Scientist: The site on this bacterial CoA-binding domain-containing protein mixes greasy side chains with charged and polar ones, spread over helices and loops. A binder has to cover the former without leaving the latter short of partners. Ours is a helical minibinder of 92 residues.

The target sequence is: MDIAKLLTTYKHIAIVGISEKPDRASHAVARYLIHAGYTIYPVNPTLSSVLGLECWPSLSDIPAEKRERIEIVNIFRKPQDVPPVVDEAIAIGAKTIWMQLGITNEAAAEKARKAGLDVVQNRCISVEHMHLVS

The starting design is: ESSKEKLERILDEYAEKEGNKEAFEQAYDIFRQLFEGELPPKKKVKKIIKALKKLKGVGFEEKLKEIIEKADDEEDEDIKYDAMALLQLLNS

This is the structural model for those sequences.
């Protein structure tokens, strides 16, 4: 499925590695997506809330009725820390792995593809969305 | 001087040198909105797409790659990310 189709089809996005600091990309991206009308599920083990939303330590810790709706798992983690997030994304039934700009892991990407997920690597989701709605 | 202010200064100096100042200013403006997590108006996005076409034609992509490489060498992750995002915007 191409990127434009992913962003128009799906509405529920987990932001793994979200920061509470407003000048961080993970914070700005989450705020952009909220303004664009997406439902955001923040994930960071050091936070209880961010952007007025509940924040969970992991995808698995999100209550079942919420996590079953998650369609895009957007990852702000170092490349070596991507694989556990992909394992969790597969386990919860997500549809897409989205590794943010500067982040790639081909082994994790192949695992996600073999499990039937779409994979985007090394792209900022906000930039892609901006081009979509123009 | 923050990383964002440093990047803006570098790009502003380049724009003065190369001409096309208005196109560079439009590209900076949309980039700033994205960094603040704002959703730009559709009309503004259309103007920026025209500006990006001009910038792509005058070697701005190569300048951004230089900035990324230098930021990587200096371990300046904030400038590196910002320049990479602008490069993505330019090439979309």
């Amino acid at each position: 499925m191409d990127i434009a189709k992913l962003l128009t089809t799906y509405k529920h996005i987990a932001i793994v590695g979200i920061s509470e600091k407003p000048d961080r990309a993970s914070h700005a991206v989450a705020r952009y997506l909220i303004h664009a009308g997406y439902t955001i599920y923040p994930v960071n083990p050091t936070l209880s809330s961010v952007l007025g939303l509940e924040c969970w330590p992991s995808l698995s810790d999100i209550p079942a009725e919420k996590r079953e709706r998650i369609e895009i798992v957007n990852i702000f983690r170092k490349p070596q820390d991507v694989p556990p997030v992909v394992d969790e994304a597969i386990a919860i039934g997500a549809k897409t792995i989205w590794m943010q700009l500067g982040i790639t892991n081909e082994a994790a990407a192949e695992k996600a593809r073999k499990a039937g997920l779409d994979v985007v690597q090394n792209r900022c989701i906000s930039v892609e969305h901006m081009h979509l709605v123009s | 001087e923050s990383s964002k202010e440093k990047l803006e200064r570098i790009l502003d100096e380049y724009a003065e040198k190369e001409g096309n100042k208005e196109a560079f200013e439009q590209a900076y403006d949309i980039f700033r909105q994205l960094f603040e997590g704002e959703l730009p108006p559709k009309k503004k996005v259309k103007k920026i797409i025209k500006a990006l076409k001009k910038l792509k034609g005058v070697g701005f992509e190569e300048k951004l790659k230089e900035i990324i490489e230098k930021a990587d060498d200096e371990e300046d992750e904030d400038i590196k990310y910002d320049a990479m995002a602008l490069l993505q915007l330019l090439n979309s």

What do we have to go on?

Colleague: The structures and outcomes all come from a prediction model, and none has been measured. Each trial makes replacements in the binder and is compared with the working design, the best one so far.

Scientist: True or false: G37I changes predicted binding very little.

Colleague: False; it deteriorates. The backbone of the binder's loop residue Gly37 hydrogen-bonds with the target's Tyr32 and His35. Isoleucine loses those bonds and only grazes the target's Arg31. The loop may need glycine's small size or backbone freedom.

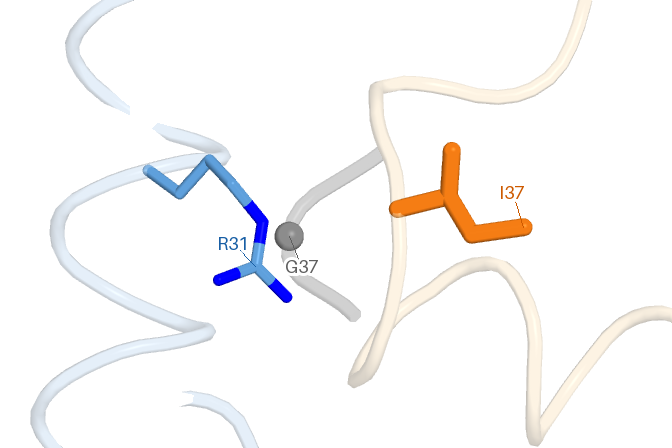
G37I near the target's Arg31, with the old binder laid onto the new pose; old side chains are gray, new ones orange and target residues blue. Each close-up shows one of several predicted models, with close polar atoms joined by dashes; some don't hold up in repeat predictions, and the text doesn't count them.

Scientist: Does Y81H improve predicted binding, or is it a liability?

Colleague: It's a liability. In the binder's fifth helix, histidine rests against the target's Ala25 and Leu101 just as Tyr81 does, so the contacts don't explain the loss.

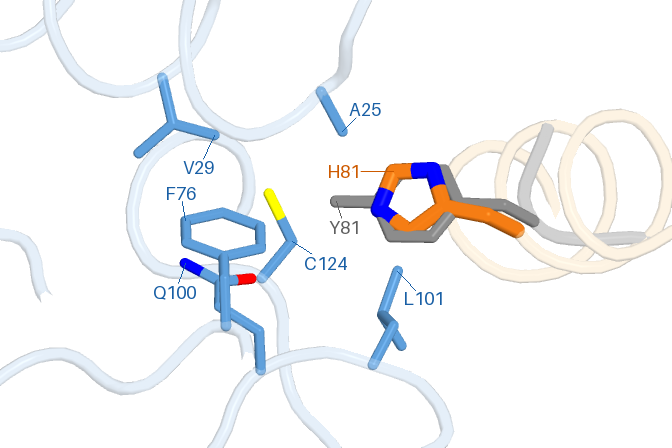
Y81H with the target's Ala25, Gln100 and Leu101.

Scientist: Is the L34Y/F35K variant a predicted improvement?

Colleague: No, a regression. In the binder's second helix, Leu34 lies against the target's Tyr32 and Met130. Tyrosine keeps Met130 but trades Tyr32 for Val29, Cys124 and Ser126. Next door, the binder's Phe35 makes only glancing contact, whereas lysine hydrogen-bonds to the backbone of the target's Asp23. Either replacement could be responsible.

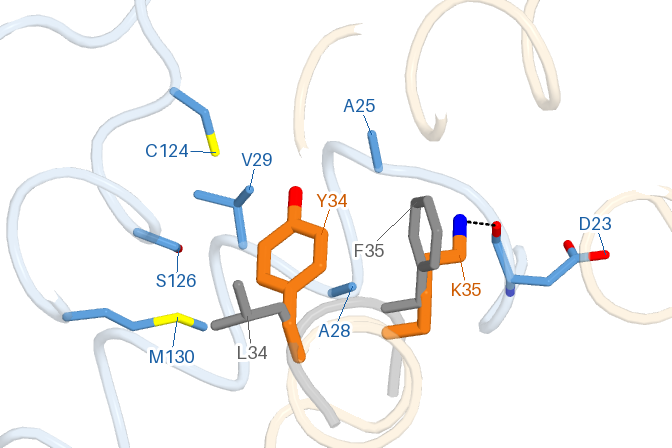
L34Y/F35K with the target's Asp23, Val29, Cys124, Ser126 and Met130.

Scientist: If the binder carried M84H, would its predicted binding get stronger?

Colleague: No, it would weaken. Both Met84, in the binder's fifth helix, and histidine meet the target's Leu101. A flexible, nonpolar chain probably fits that leucine better than a rigid, polar ring.

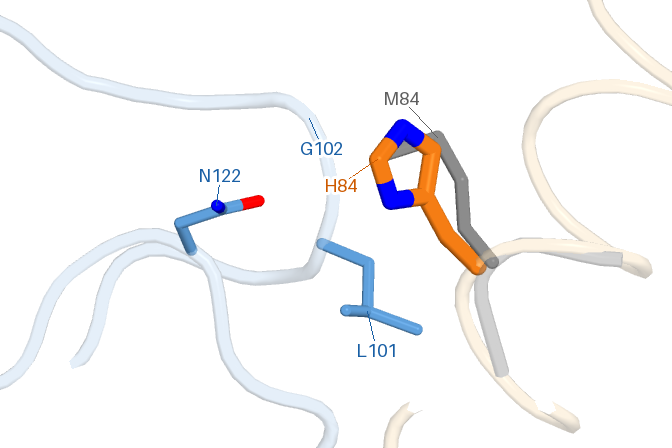
M84H beside the target's Leu101 and Gly102.

Scientist: Up, down or flat: predicted binding after I49Q/Y81Q?

Colleague: Up, and this becomes the working design. The binder's Gln81 gives up tyrosine's packing on the target's Ala25 and Leu101 for a hydrogen bond to the Leu101 backbone, and the binder's Met84 gains contact with the target's Gly102. Position 49, in the third helix, only skims the target before and after. The new bond is a plausible cause, but neither replacement is tried alone.

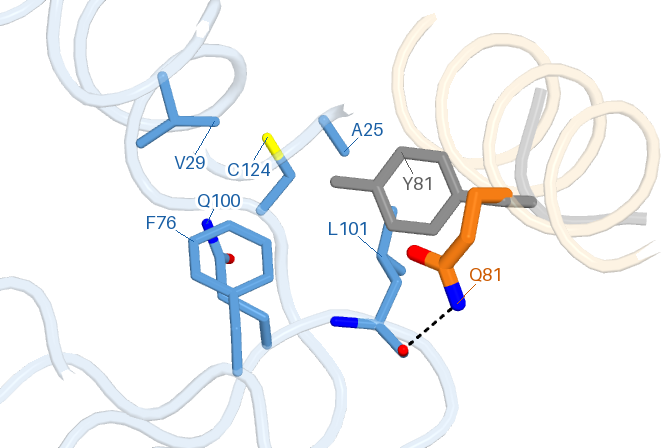
Y81Q with the target's Ala25, Gln100 and Leu101.

Scientist: Is complex formation predicted to be favored or disfavored by Q88V?

Colleague: Strongly disfavored, and the model can't place the binder reliably. Gln88, in the binder's fifth helix, lies along the target's Arg123, Cys124 and Val127 and hydrogen-bonds to the Cys124 backbone and to Glu128. Valine is shorter, and its side chain cannot form such bonds.

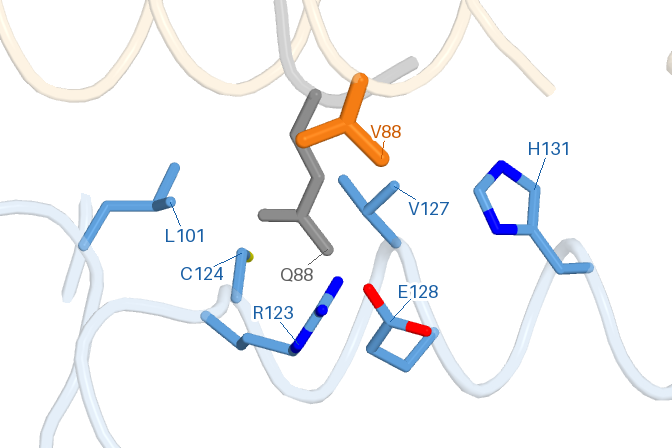
Q88V among the target's Arg123, Cys124, Val127 and Glu128.

Scientist: True or false: A85N leaves predicted binding much as it is.

Colleague: False; it deteriorates sharply, with no dependable pose. The binder's Ala85 sits just within reach of the target's Leu101 and Val127. A larger, polar side chain may crowd that greasy spot.

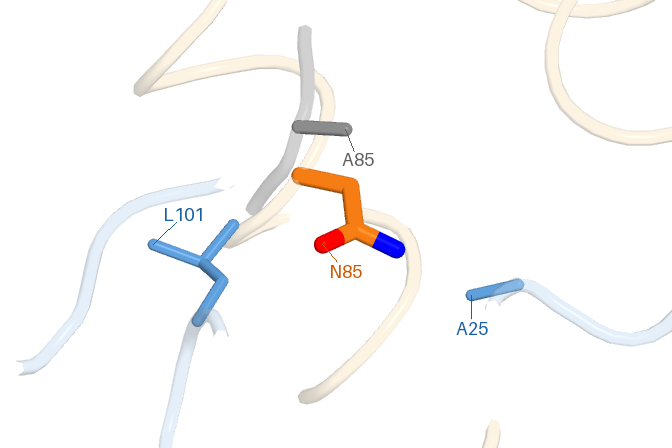
A85N near the target's Ala25 and Leu101.

Scientist: Does M84Q/L89F help predicted binding, or hurt it?

Colleague: It hurts badly. The binder's Gln84 keeps the target's Leu101 but loses Gly102, while Phe89 keeps leucine's contact with the target's Val127 and adds His131. The binder's Lys4 and Gln81 also lose their hydrogen bonds to the target backbone. That suggests a shifted fit, though the blame can't be divided.

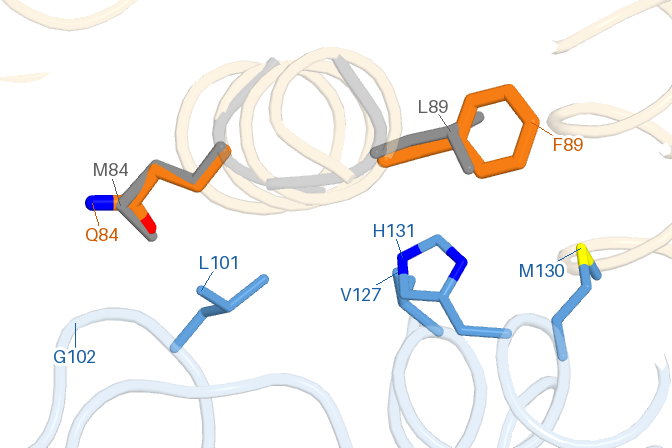
M84Q/L89F with the target's Leu101, Gly102, Val127 and His131.

Scientist: Does G37I/E38L represent an improvement in modelled binding?

Colleague: No, a large regression, and the binding geometry is uncertain. In the working design, the backbone of the binder's Gly37 bonds to the target's His35, and the binder's Glu38 brushes the target's Tyr32 and His35. The result fits the earlier loss with G37I, but leaves the part played by E38L unknown.

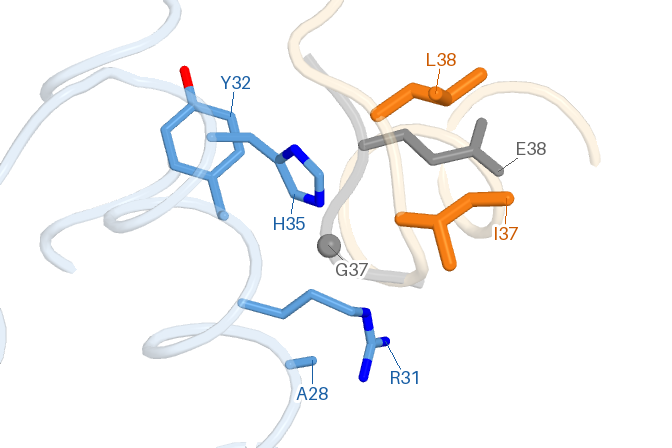
G37I/E38L near the target's Arg31, Tyr32 and His35.

Scientist: With L39N/M84Q, would binding be expected to strengthen?

Colleague: No, it would weaken greatly, and no trustworthy pose emerges. The binder's loop residue Leu39 covers the target's Tyr32 and Ala36, and its Met84 covers the target's Leu101 and Gly102. Putting polar amides at both positions probably costs hydrophobic contact in separate parts of the site.

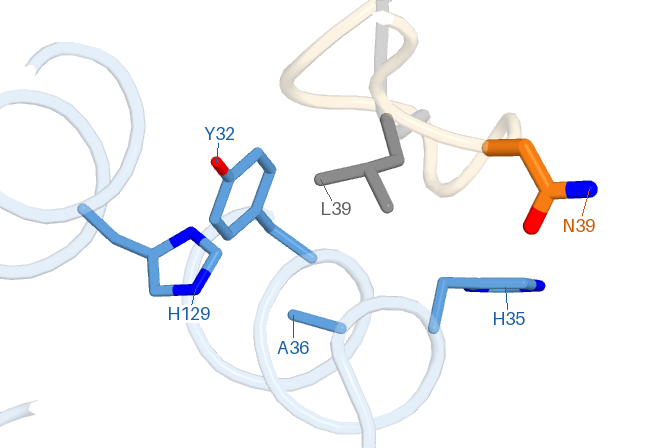
L39N with the target's Tyr32, His35 and Ala36.

Scientist: Up, down or flat for predicted binding with Q88Y?

Colleague: Far down. Tyrosine keeps glutamine's packing partners on the target, adds Leu101 and still bonds to Glu128. But the bond to the target's Cys124 backbone goes, as does the one from the binder's Gln81 to the target's Leu101. Taken with Q88V, this suggests that glutamine's reach and amide matter more than bulk.

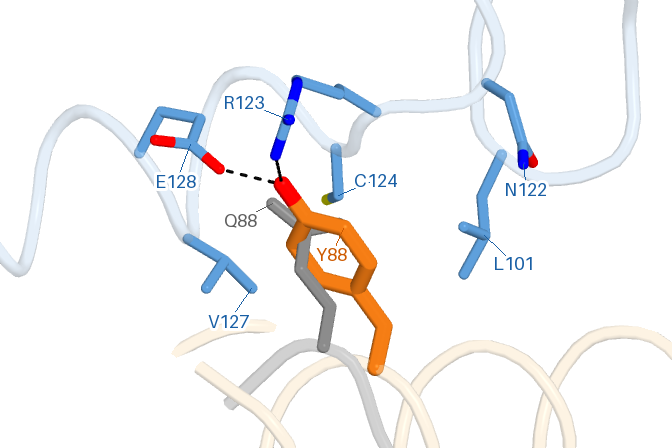
Q88Y among the target's Leu101, Arg123, Cys124, Val127 and Glu128.

Scientist: Does the model favor or disfavor the complex with L34Y alone?

Colleague: It strongly disfavors it. The binder's Leu34 now rests on the target's Val127, and tyrosine lies against Ser126 and Met130 instead. The binder's Gln49 gains a bond to the target's Ser134, but its Met84 loses the target's Gly102. The ring may be too large to sit here without disturbing the fit.

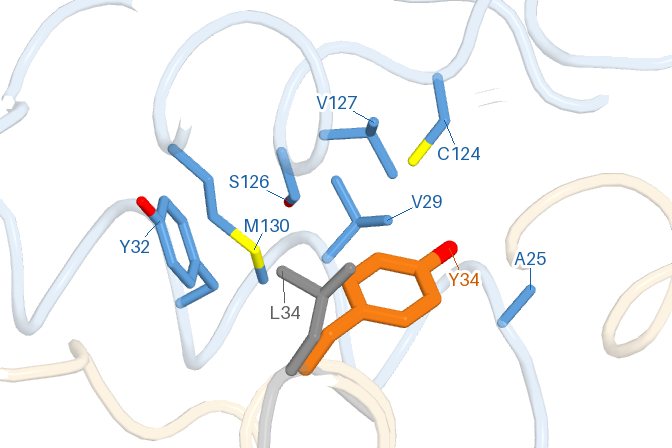
L34Y with the target's Ser126, Val127 and Met130.

Scientist: True or false: L39F/D78E makes little difference to predicted binding.

Colleague: False; it deteriorates greatly. The binder's Phe39 extends leucine's contacts to the target's His129 and Val133, but its Val45 loses the target's Met130. The binder's Glu78 keeps aspartate's salt bridge with the target's Arg24, yet comes close to the like-charged Asp23. Crowding, repulsion or both could be at work.

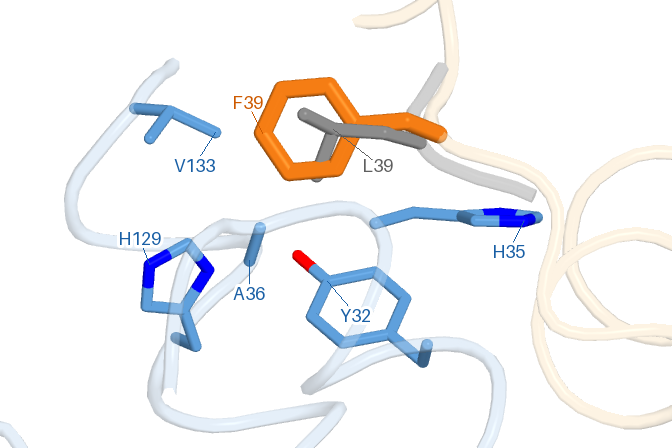
L39F with the target's Tyr32, Ala36, His129 and Val133.

Scientist: Is L34I/V45K a predicted gain or a liability?

Colleague: A liability. At binder position 34, isoleucine meets the target's Met130 instead of Val127. At 45, in the third helix, lysine gives up valine's contact with Met130 to lie against the target's Ser134 and bond to its backbone. That bond seemingly doesn't repay the altered packing, whichever replacement matters more.

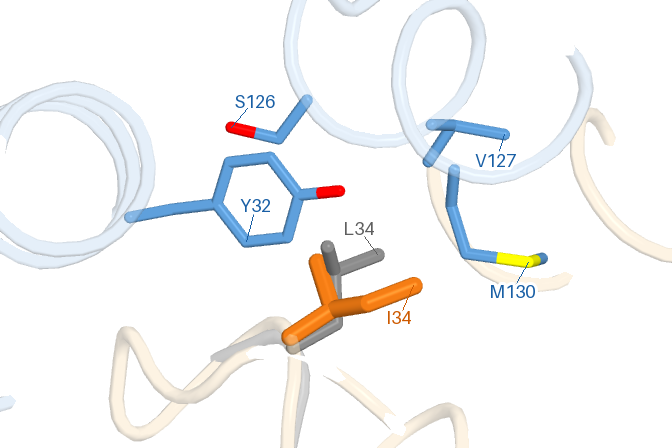
L34I with the target's Ser126, Val127 and Met130.

Scientist: Does I30A/E38Q improve on the working design's predicted binding?

Colleague: No, it's a regression. The binder's Ile30 lightly touches the target's Met130, and alanine has no lasting contact. Gln38 skims the target's Tyr32 and His35 as glutamate does. The binder's Leu34 also moves from the target's Val127 to Met130, and its Met84 loses Gly102, so the cost may be indirect.

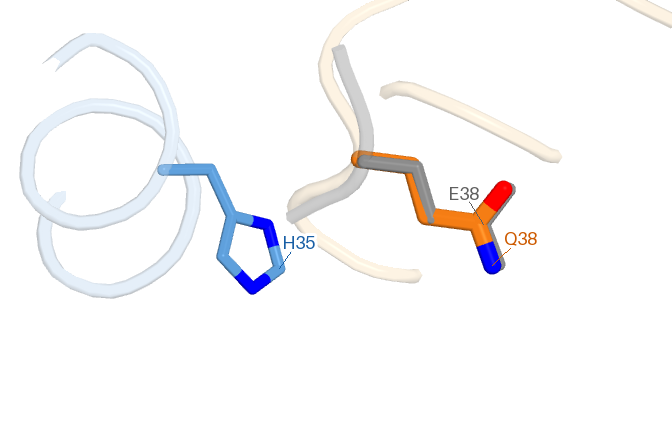
E38Q beside the target's His35.

Scientist: If the binder carried S92I, would the model expect tighter binding?

Colleague: No, it would stay about the same, so the working design keeps serine. Ser92, the binder's last residue, both touches and hydrogen-bonds to the target's His131. Isoleucine keeps only the packing, which suggests that bond is dispensable.

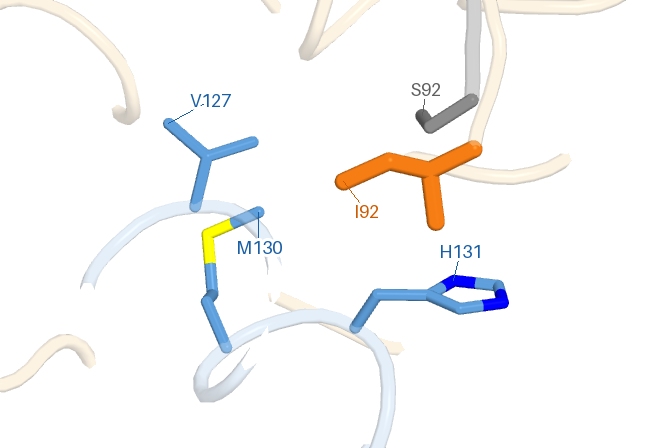
S92I near the target's Val127, Met130 and His131.

Scientist: Predicted binding after E36S/M84G: up, down or flat?

Colleague: Down, by a lot. The binder's Glu36 bonds to the target's Arg31 through its backbone, and serine does the same. Glycine at 84 all but abandons methionine's contacts with the target's Leu101 and Gly102, and may also loosen the helix. That makes M84G the likelier cause, though it isn't isolated.

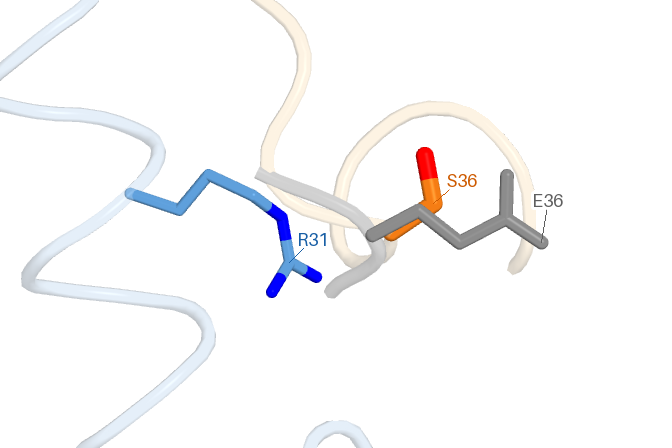
E36S beside the target's Arg31.

Scientist: Is complex formation favored or disfavored by F35L in the predictions?

Colleague: Strongly favored, and this becomes the working design. At binder position 35, phenylalanine and leucine both merely graze the target's Ala28, so direct contact doesn't explain it. The neighboring Leu34 gains packing on the target's Met130, perhaps because the helix settles better, but that contact also appears in variants that fare worse.

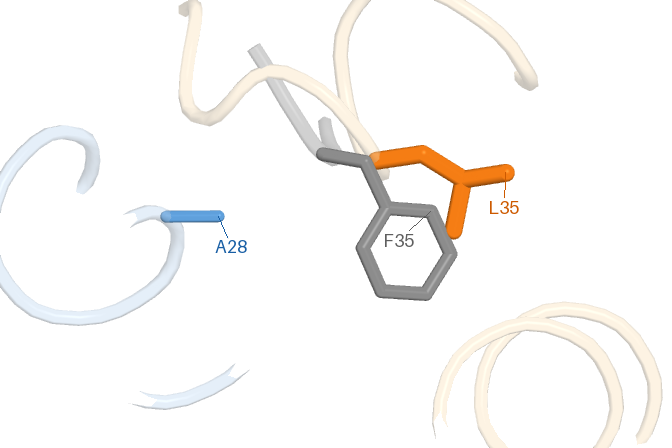
F35L beside the target's Ala28.

Scientist: True or false: G37A/A85F changes predicted binding very little.

Colleague: False; it deteriorates severely, and the model finds no convincing arrangement. The binder's Gly37 makes a backbone-to-backbone hydrogen bond with the target's Tyr32, and its Ala85 sits near the target's Leu101 and Val127. Both positions may be short of room, as earlier trials suggest, but their effects can't be separated here.

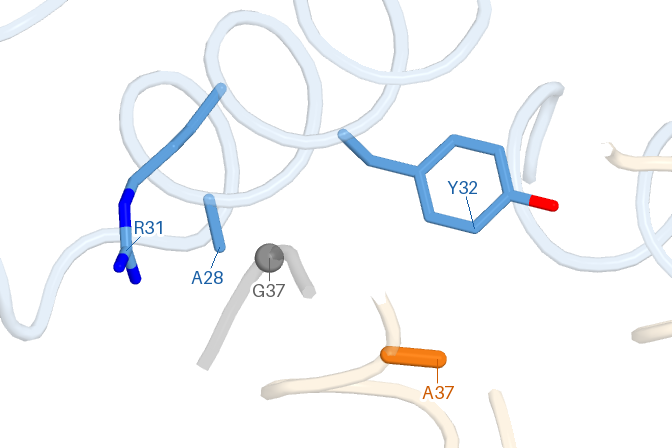
G37A near the target's Ala28, Arg31 and Tyr32, with the variant laid onto the earlier design's pose.

Scientist: Which design is best overall?

Colleague: The one carrying F35L/I49Q/Y81Q. It is predicted to bind far better than the starting design, and the model is confident in its interface.

Its sequence is: ESSKEKLERILDEYAEKEGNKEAFEQAYDIFRQLLEGELPPKKKVKKIQKALKKLKGVGFEEKLKEIIEKADDEEDEDIKQDAMALLQLLNS

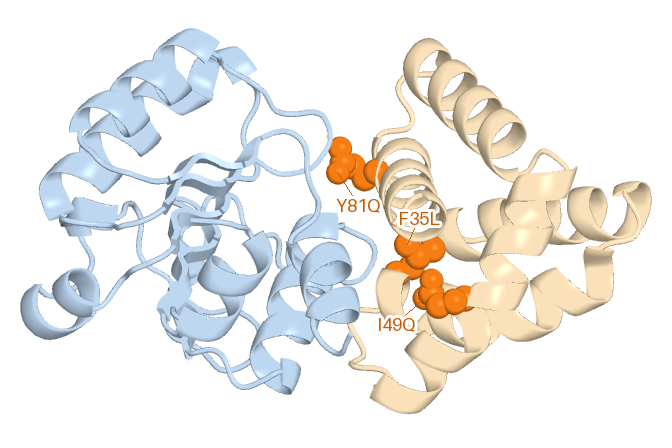
The whole final complex, with the target pale blue, the binder pale orange and side chains that differ from the start as orange spheres.

Scientist: So what does this target want from a binder?

Colleague: Along the binder's fifth helix, the predictions favor Gln88, bonding to the target's Cys124 backbone and Glu128, with flexible, nonpolar Met84 on the target's Leu101 and Gly102 and a small alanine at 85. The binder's Gln81 bonds to the Leu101 backbone, although its benefit is seen only together with Gln49.

On the second helix and the following loop, they favor Leu34 against the target's Ser126, Val127 and Met130, leucine over phenylalanine at 35, and Gly37 for backbone bonding to the target's Tyr32. The best design also keeps Leu39 on the target's Tyr32, Val45 on Met130, Leu89 on Val127 and Asp78 paired with Arg24, though those binder positions change only in paired replacements. Position 92 accepts serine or isoleucine.

The predictions argue against large rings at binder positions 34 and 88, valine at 88, histidine at 81 or 84, and larger side chains at 37 or 85. Touching more of this target is no guarantee of better predicted binding, so they favor moderately sized nonpolar side chains that leave the backbone hydrogen bonds intact.